Side-chain requirements of a minibinder against a mycobacterial transporter associated domain

The target is a transporter associated domain-containing protein from Mycobacteriaceae.

Target sequence: LARISAITASPSSVEGTTGTGWRVSGLLRIDEVAAATGFRAPEGPYETIGGLVLREIGHIPAAGETVKLPALDPDGLLDPVLRWQARVIRMDGRRIDVLELTEIDAHAEAPGGRR

Starting minibinder sequence: SREDYRRMVELGERIIALAREGRLEEARRVVDELAEVARKVGTDAADIDFLRFYVKNMKAPPEYREEHFELAEELIRFFEAQ

Structure prediction before any mutation:
């Protein structure tokens, strides 16, 4: 599958985000998302970012729906916290096709941004 | 292989049978083996994730609902499309 340019930052300044949003394919594997965005998910029964979002929402979402995601601390010292948000941009049937990831904590710098 | 695909069908049918009997925890355990076989034959990771999500969310109020059978039929079609 062609991956949408997950490296290209897509700023999102709405609703308390840190200002850098990532538009990503729901088909990307969790480790691919971590490498591109800095979002590190806890281990769990999901292999793709879309699968993680489905699990966190708990139902088949509509476009526009959002959910907060648990994210591992970058230093690995703290328990996962809800520091990231996913917004569903487009569905492909029952699968999430495109979503937007943003970091919620306004004090944190987005990993993909240069200051 | 053909044996792996046959195994996937058998596991899917078992999940559906367990769901019809309301034995959802047993169905969830079967999905682990099904996901492993699906991975072995190259099933897309997103489809495996949906399968796990689907079985996890099959739980309904204590009474069984007709929509569970419709979703179970979708599960079968998913395996047949592999």
């Amino acid at each position: 599958l062609a991956r949408i340019s997950a490296i290209t930052a897509s700023p999102s300044s709405v609703e308390g985000t840190t200002g850098t949003g990532w538009r990503v394919s729901g088909l990307l594997r969790i480790d691919e998302v971590a490498a591109a965005t800095g979002f590190r998910a806890p281990e769990g029964p999901y292999e793709t970012i879309g699968g993680l979002v489905l699990r966190e929402i708990g139902h088949i979402p509509a476009a526009g729906e959002t959910v907060k995601l648990p994210a591992l601390d970058p230093d690995g010292l703290l328990d996962p916290v809800l520091r990231w948000q996913a917004r569903v941009i487009r569905m492909d049937g029952r699968r999430i096709d495109v979503l937007e990831l943003t970091e919620i904590d306004a004090h944190a710098e987005a990993p993909g941004g240069r200051r | 292989s053909r044996e792996d695909y046959r195994r996937m069908v058998e596991l899917g049918e078992r999940i559906i049978a367990l769901a019809r009997e309301g034995r959802l925890e047993e169905a969830r355990r079967v999905v682990d083996e099904l996901a492993e076989v699906a991975r072995k034959v190259g099933t897309d990771a997103a489809d495996i994730d949906f399968l796990r999500f689907y079985v996890k969310n099959m739980k309904a109020p204590p009474e069984y609902r007709e929509e569970h059978f419709e979703l179970a039929e979708e599960l079968i079609r998913f395996f047949e499309a592999q």

All structures and binding changes described here are computational predictions, not experimental observations.

The first variant, Asp49 to Asn with Phe53 to Tyr, is predicted to bind more loosely than the starting design, which remains the parent sequence. Both positions lie in the binder's third helix. Asp49 hydrogen-bonds to target Thr48 and the backbone of Glu47 and Thr48, while Phe53 rests against target Leu54, Gly58, His59 and Ile60. The variant has no reliable pose, and neither mutation can be blamed individually.

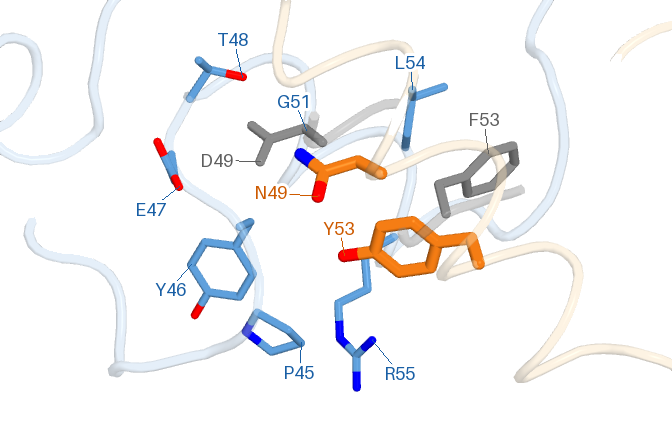
Asp49 to Asn and Phe53 to Tyr overlaid on the parent pose near target Glu47, Thr48 and Leu54, with old side chains gray, new ones orange and target residues blue. Only one of the repeated predictions is pictured each time, with dashes for its possible hydrogen bonds; the description keeps to bonds found in a majority of the models.

The predicted effect of Asp44 to Ser with Asp47 to Met is weaker binding. These binder aspartates, in a loop and the third helix respectively, both form salt bridges with target Arg95. Neither replacement is charged, which may explain why the variant cannot be placed with confidence.

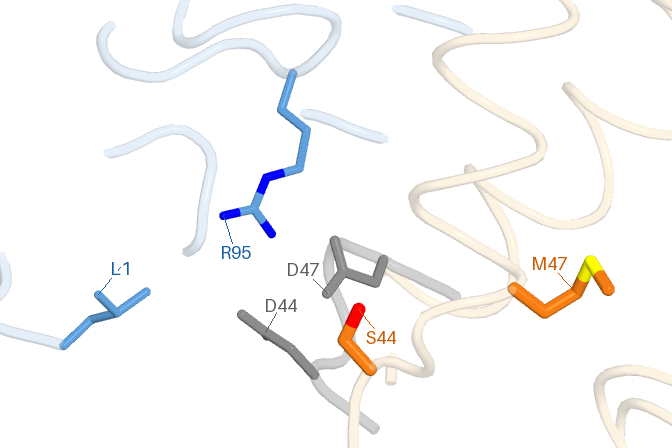
Asp44 to Ser and Asp47 to Met overlaid on the parent pose near target Arg95.

For Glu67 to Asp, the computed verdict is improved binding, and this variant becomes the parent sequence. The mutation shortens an acidic side chain in the binder's fourth helix. Neither residue touches the target consistently, so the contacts leave the gain unexplained.

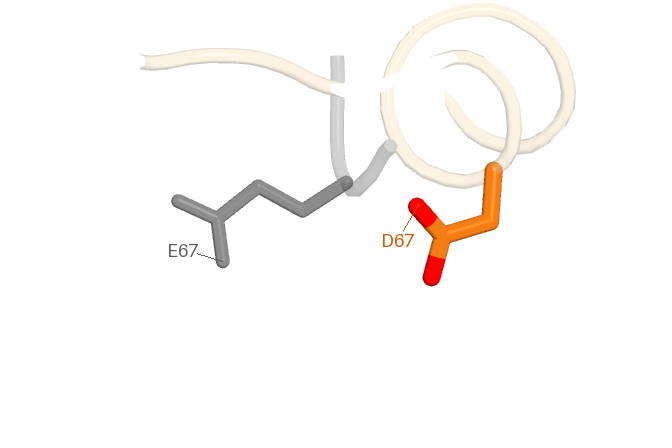
Glu67 to Asp, with no target residue close enough to be drawn.

Phe50 to Tyr amounts to a predicted setback. In the parent, this third-helix ring packs against target Ile60 and Arg94, whereas the variant finds no dependable pose. The added hydroxyl may be hard to accommodate against those side chains.

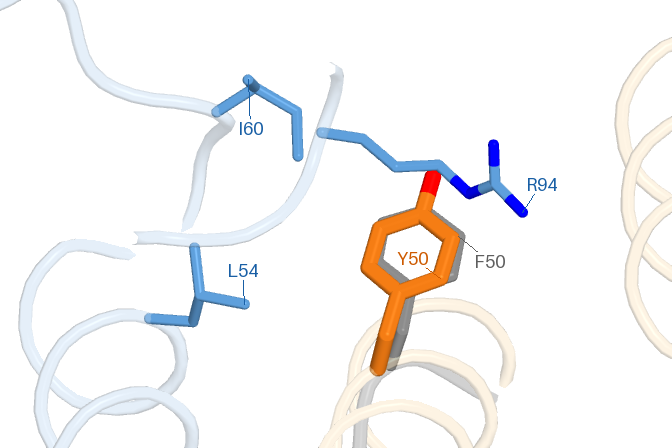
Phe50 to Tyr beside target Leu54, Ile60 and Arg94.

Modelled affinity with Ala45 to Leu shows a large improvement over the parent sequence, and the mutation is carried forward. Near the start of the third helix, alanine only grazes target Arg29, Glu47 and Thr48, while leucine packs against Glu47. Binder Arg52 also gains a salt bridge with that glutamate, and binder Tyr64 and Leu71 meet target His59 and Ile60, respectively. The larger nonpolar side chain seems to seat the whole binder better.

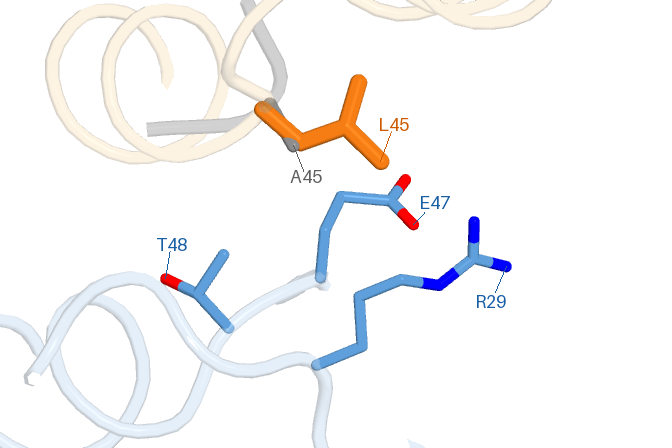
Ala45 to Leu beside target Arg29, Glu47 and Thr48.

After Phe50 to Tyr, now on the Leu45 background, predicted affinity stands far below that of the parent sequence. Phenylalanine packs against target Arg94, but tyrosine scarcely reaches it, and the binder shifts. Binder Asp44 and Asp47 lose salt bridges to target Arg95 and Arg94, respectively, and binder Lys56 leaves target Arg55. Binder Asp67 gains a bridge to Arg94, but Asp49 approaches the like-charged target Glu47. Again, the hydroxyl appears to fit poorly.

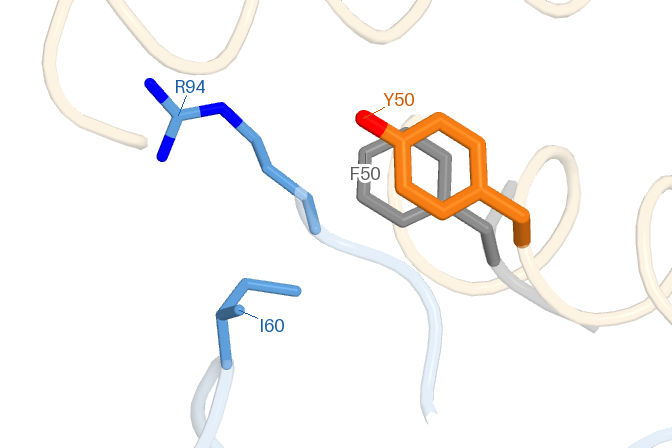
Phe50 to Tyr beside target Ile60 and Arg94.

With Lys59 to Phe, the binder is expected to hold the target much more loosely. Neither residue at this binder loop position makes a lasting target contact, so the interface offers no explanation. An aromatic ring may suit the loop less well than a flexible, charged side chain.

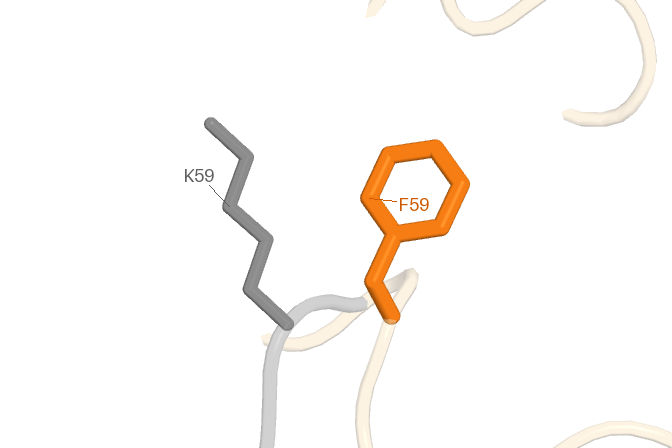
Lys59 to Phe, with no target residue close enough to be drawn.

The modelled effect of Gly12 to Leu is much weaker binding. This first-helix position has no steady target contact before or after. Although binder Phe50 gains contact with target Ile60, binder Asp47, Lys56 and Tyr64 lose their respective contacts with target Arg94, Arg55 and His59, and binder Asp49 nears target Glu47. The added bulk may disturb the binder's own helix packing and thereby its binding face.

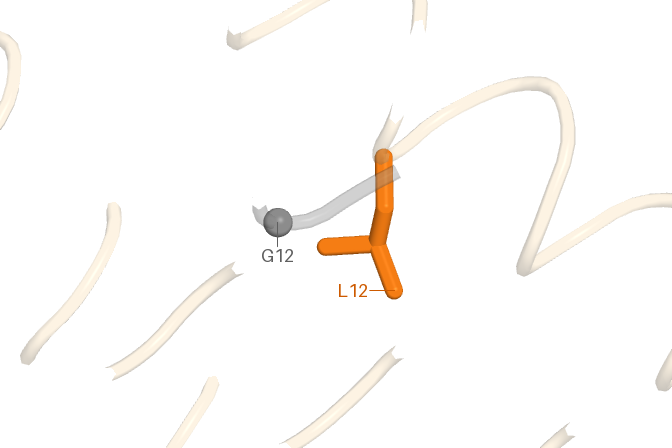
Gly12 to Leu, with no target residue close enough to be drawn.

The predicted verdict on Met8 to Leu with Ala46 to Arg is improved binding, and both enter the parent sequence. Position 8, in the first helix, has no steady target contact with either residue. In the third helix, Ala46 touches only target Arg95, whereas arginine also lies along Gly26, Leu27 and Thr48 and hydrogen-bonds to the Ile96 backbone. Binder Phe50 gains contact with target Ile60 too. These additions may outweigh the repulsion from target Arg95, although this pair alone cannot assign the credit.

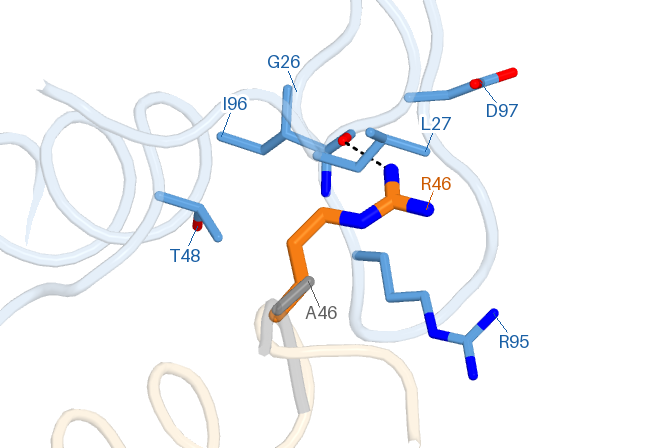
Ala46 to Arg beside target Gly26, Leu27, Thr48, Arg95 and Ile96.

Arg46 to Leu is a large setback in the prediction. The arginine's packing and backbone hydrogen bond give way to a complex with no trustworthy pose. Leucine cannot donate that bond, and its branched shape may fit poorly where the slender arginine lies.

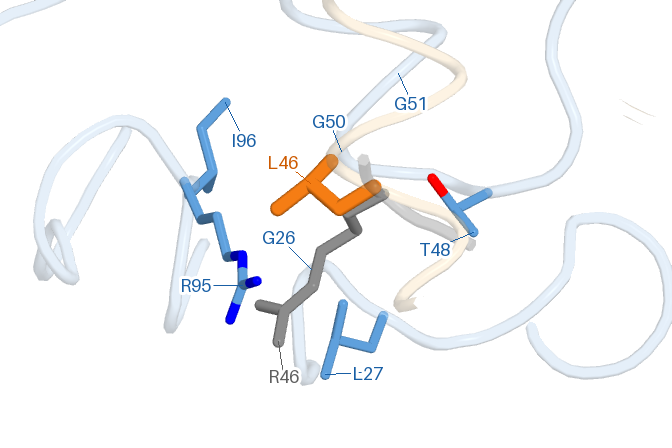
Arg46 to Leu beside target Leu27, Thr48, Arg95 and Ile96.

Computed affinity with Arg46 to Ala declines from that of the parent sequence. Alanine keeps only the contact with target Arg95, and binder Phe50 loses target Ile60. Because Leu8 is still present, this reversal shows that the arginine itself contributes to the predicted gain.

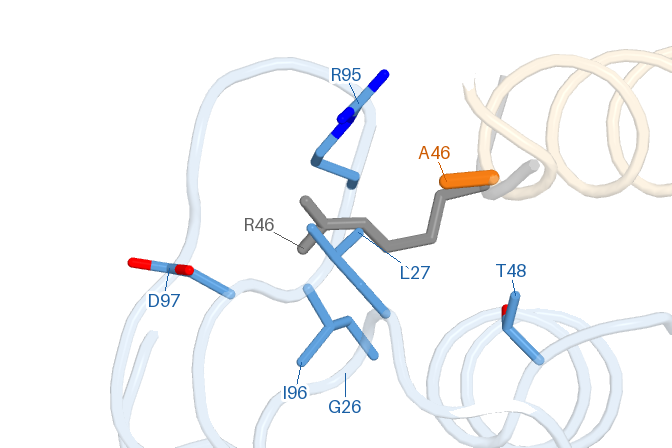
Arg46 to Ala beside target Leu27, Thr48, Arg95 and Ile96.

After Asp44 to Asn with Arg46 to Glu, modelled affinity falls far below that of the parent sequence, and no convincing pose emerges. Glutamate might seem a natural partner for target Arg95, but it cannot donate arginine's hydrogen bond to the target backbone. Asparagine meanwhile removes the charge that pairs binder Asp44 with Arg95. The two effects cannot be separated.

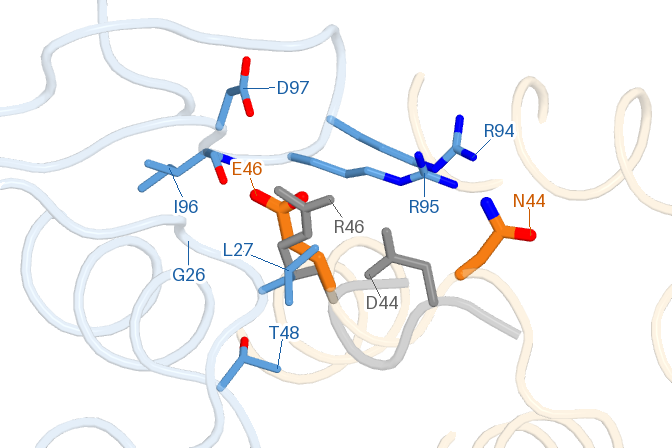
Asp44 to Asn and Arg46 to Glu overlaid on the parent pose near target Arg94, Arg95 and Ile96.

With Phe53 to Tyr and Asn57 to Ser, the binder is predicted to bind about as well as the parent sequence, which is retained. Tyrosine still packs against target Leu54, His59 and Ile60, but neither new third-helix residue keeps its predecessor's contact with Gly58. Binder Ile48 gains target Glu47, while binder Tyr64 loses His59. Tolerance of tyrosine here points toward Asn49 as the problem in the first variant, although the backgrounds differ.

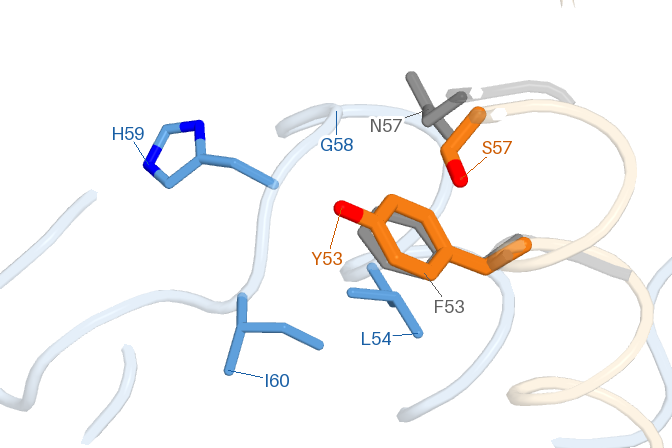
Phe53 to Tyr and Asn57 to Ser beside target Leu54, Gly58, His59 and Ile60.

The expected effect of Asn57 to Pro is much weaker binding. Asparagine rests against target Gly58, and the proline variant has no reliable pose. Since the serine variant loses that contact without evident cost, the likelier cause is that proline, lacking a backbone amide hydrogen, distorts the binder's third helix.

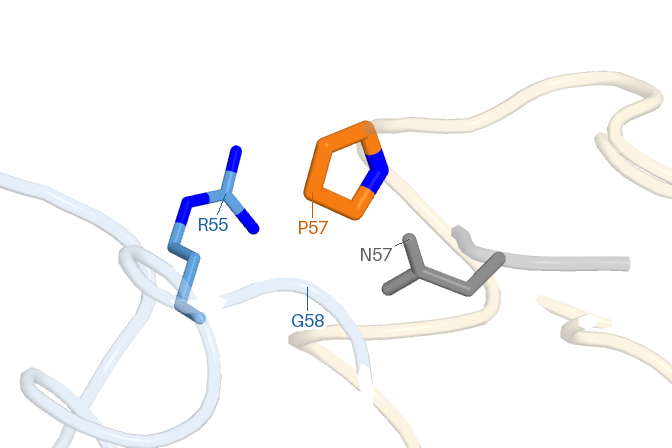
Asn57 to Pro overlaid on the parent pose near target Arg55 and Gly58.

For Arg46 to Tyr, the computed verdict is greatly reduced binding. Tyrosine keeps the hydrogen bond to the target Ile96 backbone and the packing against Leu27 and Arg95, but trades Gly26 and Thr48 for Gly50, Leu54 and Ile96. Binder Asp44 stops packing against target Arg95, Asp47 loses its bridge to Arg94, and Lys56 leaves Arg55. Binder Asp67 reaches target Arg94, while Asp49 nears target Glu47. The hydrogen bond alone thus seems insufficient, and the rigid ring may unsettle its neighbours.

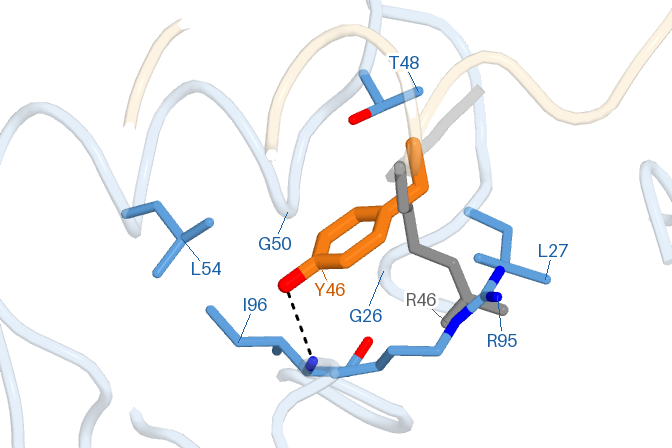
Arg46 to Tyr beside target Leu27, Gly50, Leu54, Arg95 and Ile96.

Phe53 to Leu comes out as a predicted setback. Leucine touches the same target residues, Leu54, Gly58, His59 and Ile60, but perhaps covers them less fully than an aromatic ring. Binder Ile48 gains target Glu47 and Asn57 hydrogen-bonds to the target Gly58 backbone, yet binder Lys56 loses target Arg55 and Asp49 approaches the negative charge of Glu47.

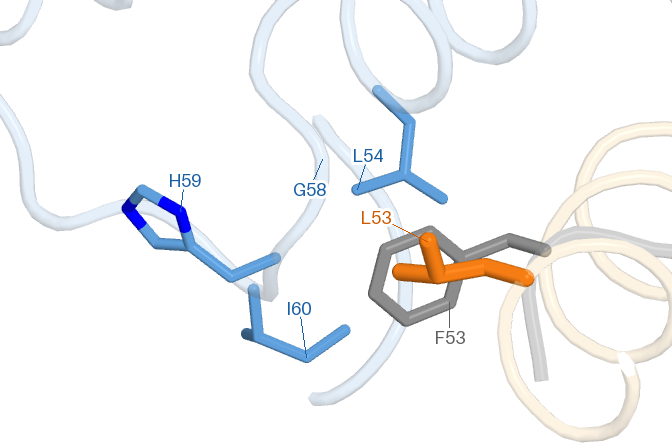
Phe53 to Leu beside target Leu54, Gly58, His59 and Ile60.

The best design overall carries Met8 to Leu, Ala45 to Leu, Ala46 to Arg and Glu67 to Asp. It has a confidently modelled interface and is predicted to bind far better than the starting design.

Final sequence: SREDYRRLVELGERIIALAREGRLEEARRVVDELAEVARKVGTDLRDIDFLRFYVKNMKAPPEYREDHFELAEELIRFFEAQ

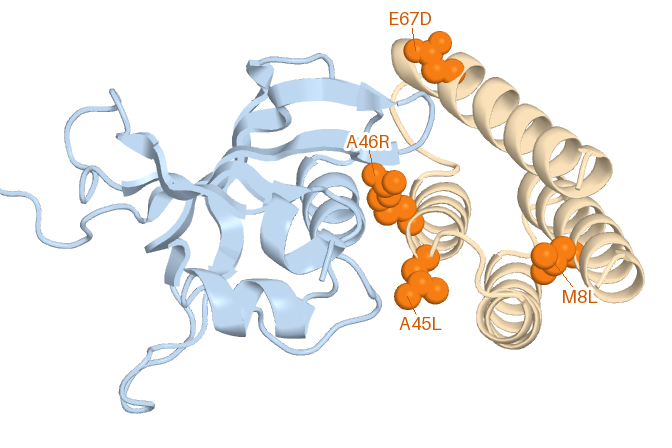
The final complex, with the target pale blue, the binder pale orange and side chains that differ from the start as orange spheres.

The predictions favor an interface carried mainly by the binder's third helix. Position 45 prefers leucine to alanine beside target Glu47 and Arg29, the latter being its contact in the final model. Position 46 prefers a long, flexible arginine that lies along target Gly26, Leu27 and Thr48 and reaches the Ile96 backbone. Position 50 favors phenylalanine against target Ile60 and Arg94, and position 53 an aromatic ring over target Leu54, His59 and Ile60. Binder Asp44 and Asp47, facing target Arg94 and Arg95, and Asp49, bonded to the backbone of target Glu47 and Thr48, appear worth keeping, although each is changed only alongside another mutation. Binder Arg39 and Arg52 complement target Glu47, while Tyr64, Leu71 and Leu75 add packing from the fourth helix, where Asp67 is preferred to glutamate for reasons that remain unclear. The predictions disfavor alanine, leucine or tyrosine at binder position 46, tyrosine at 50, leucine at 53 and proline at 57, as well as leucine at 12 and phenylalanine at 59, even though these last two make no steady contact with the target.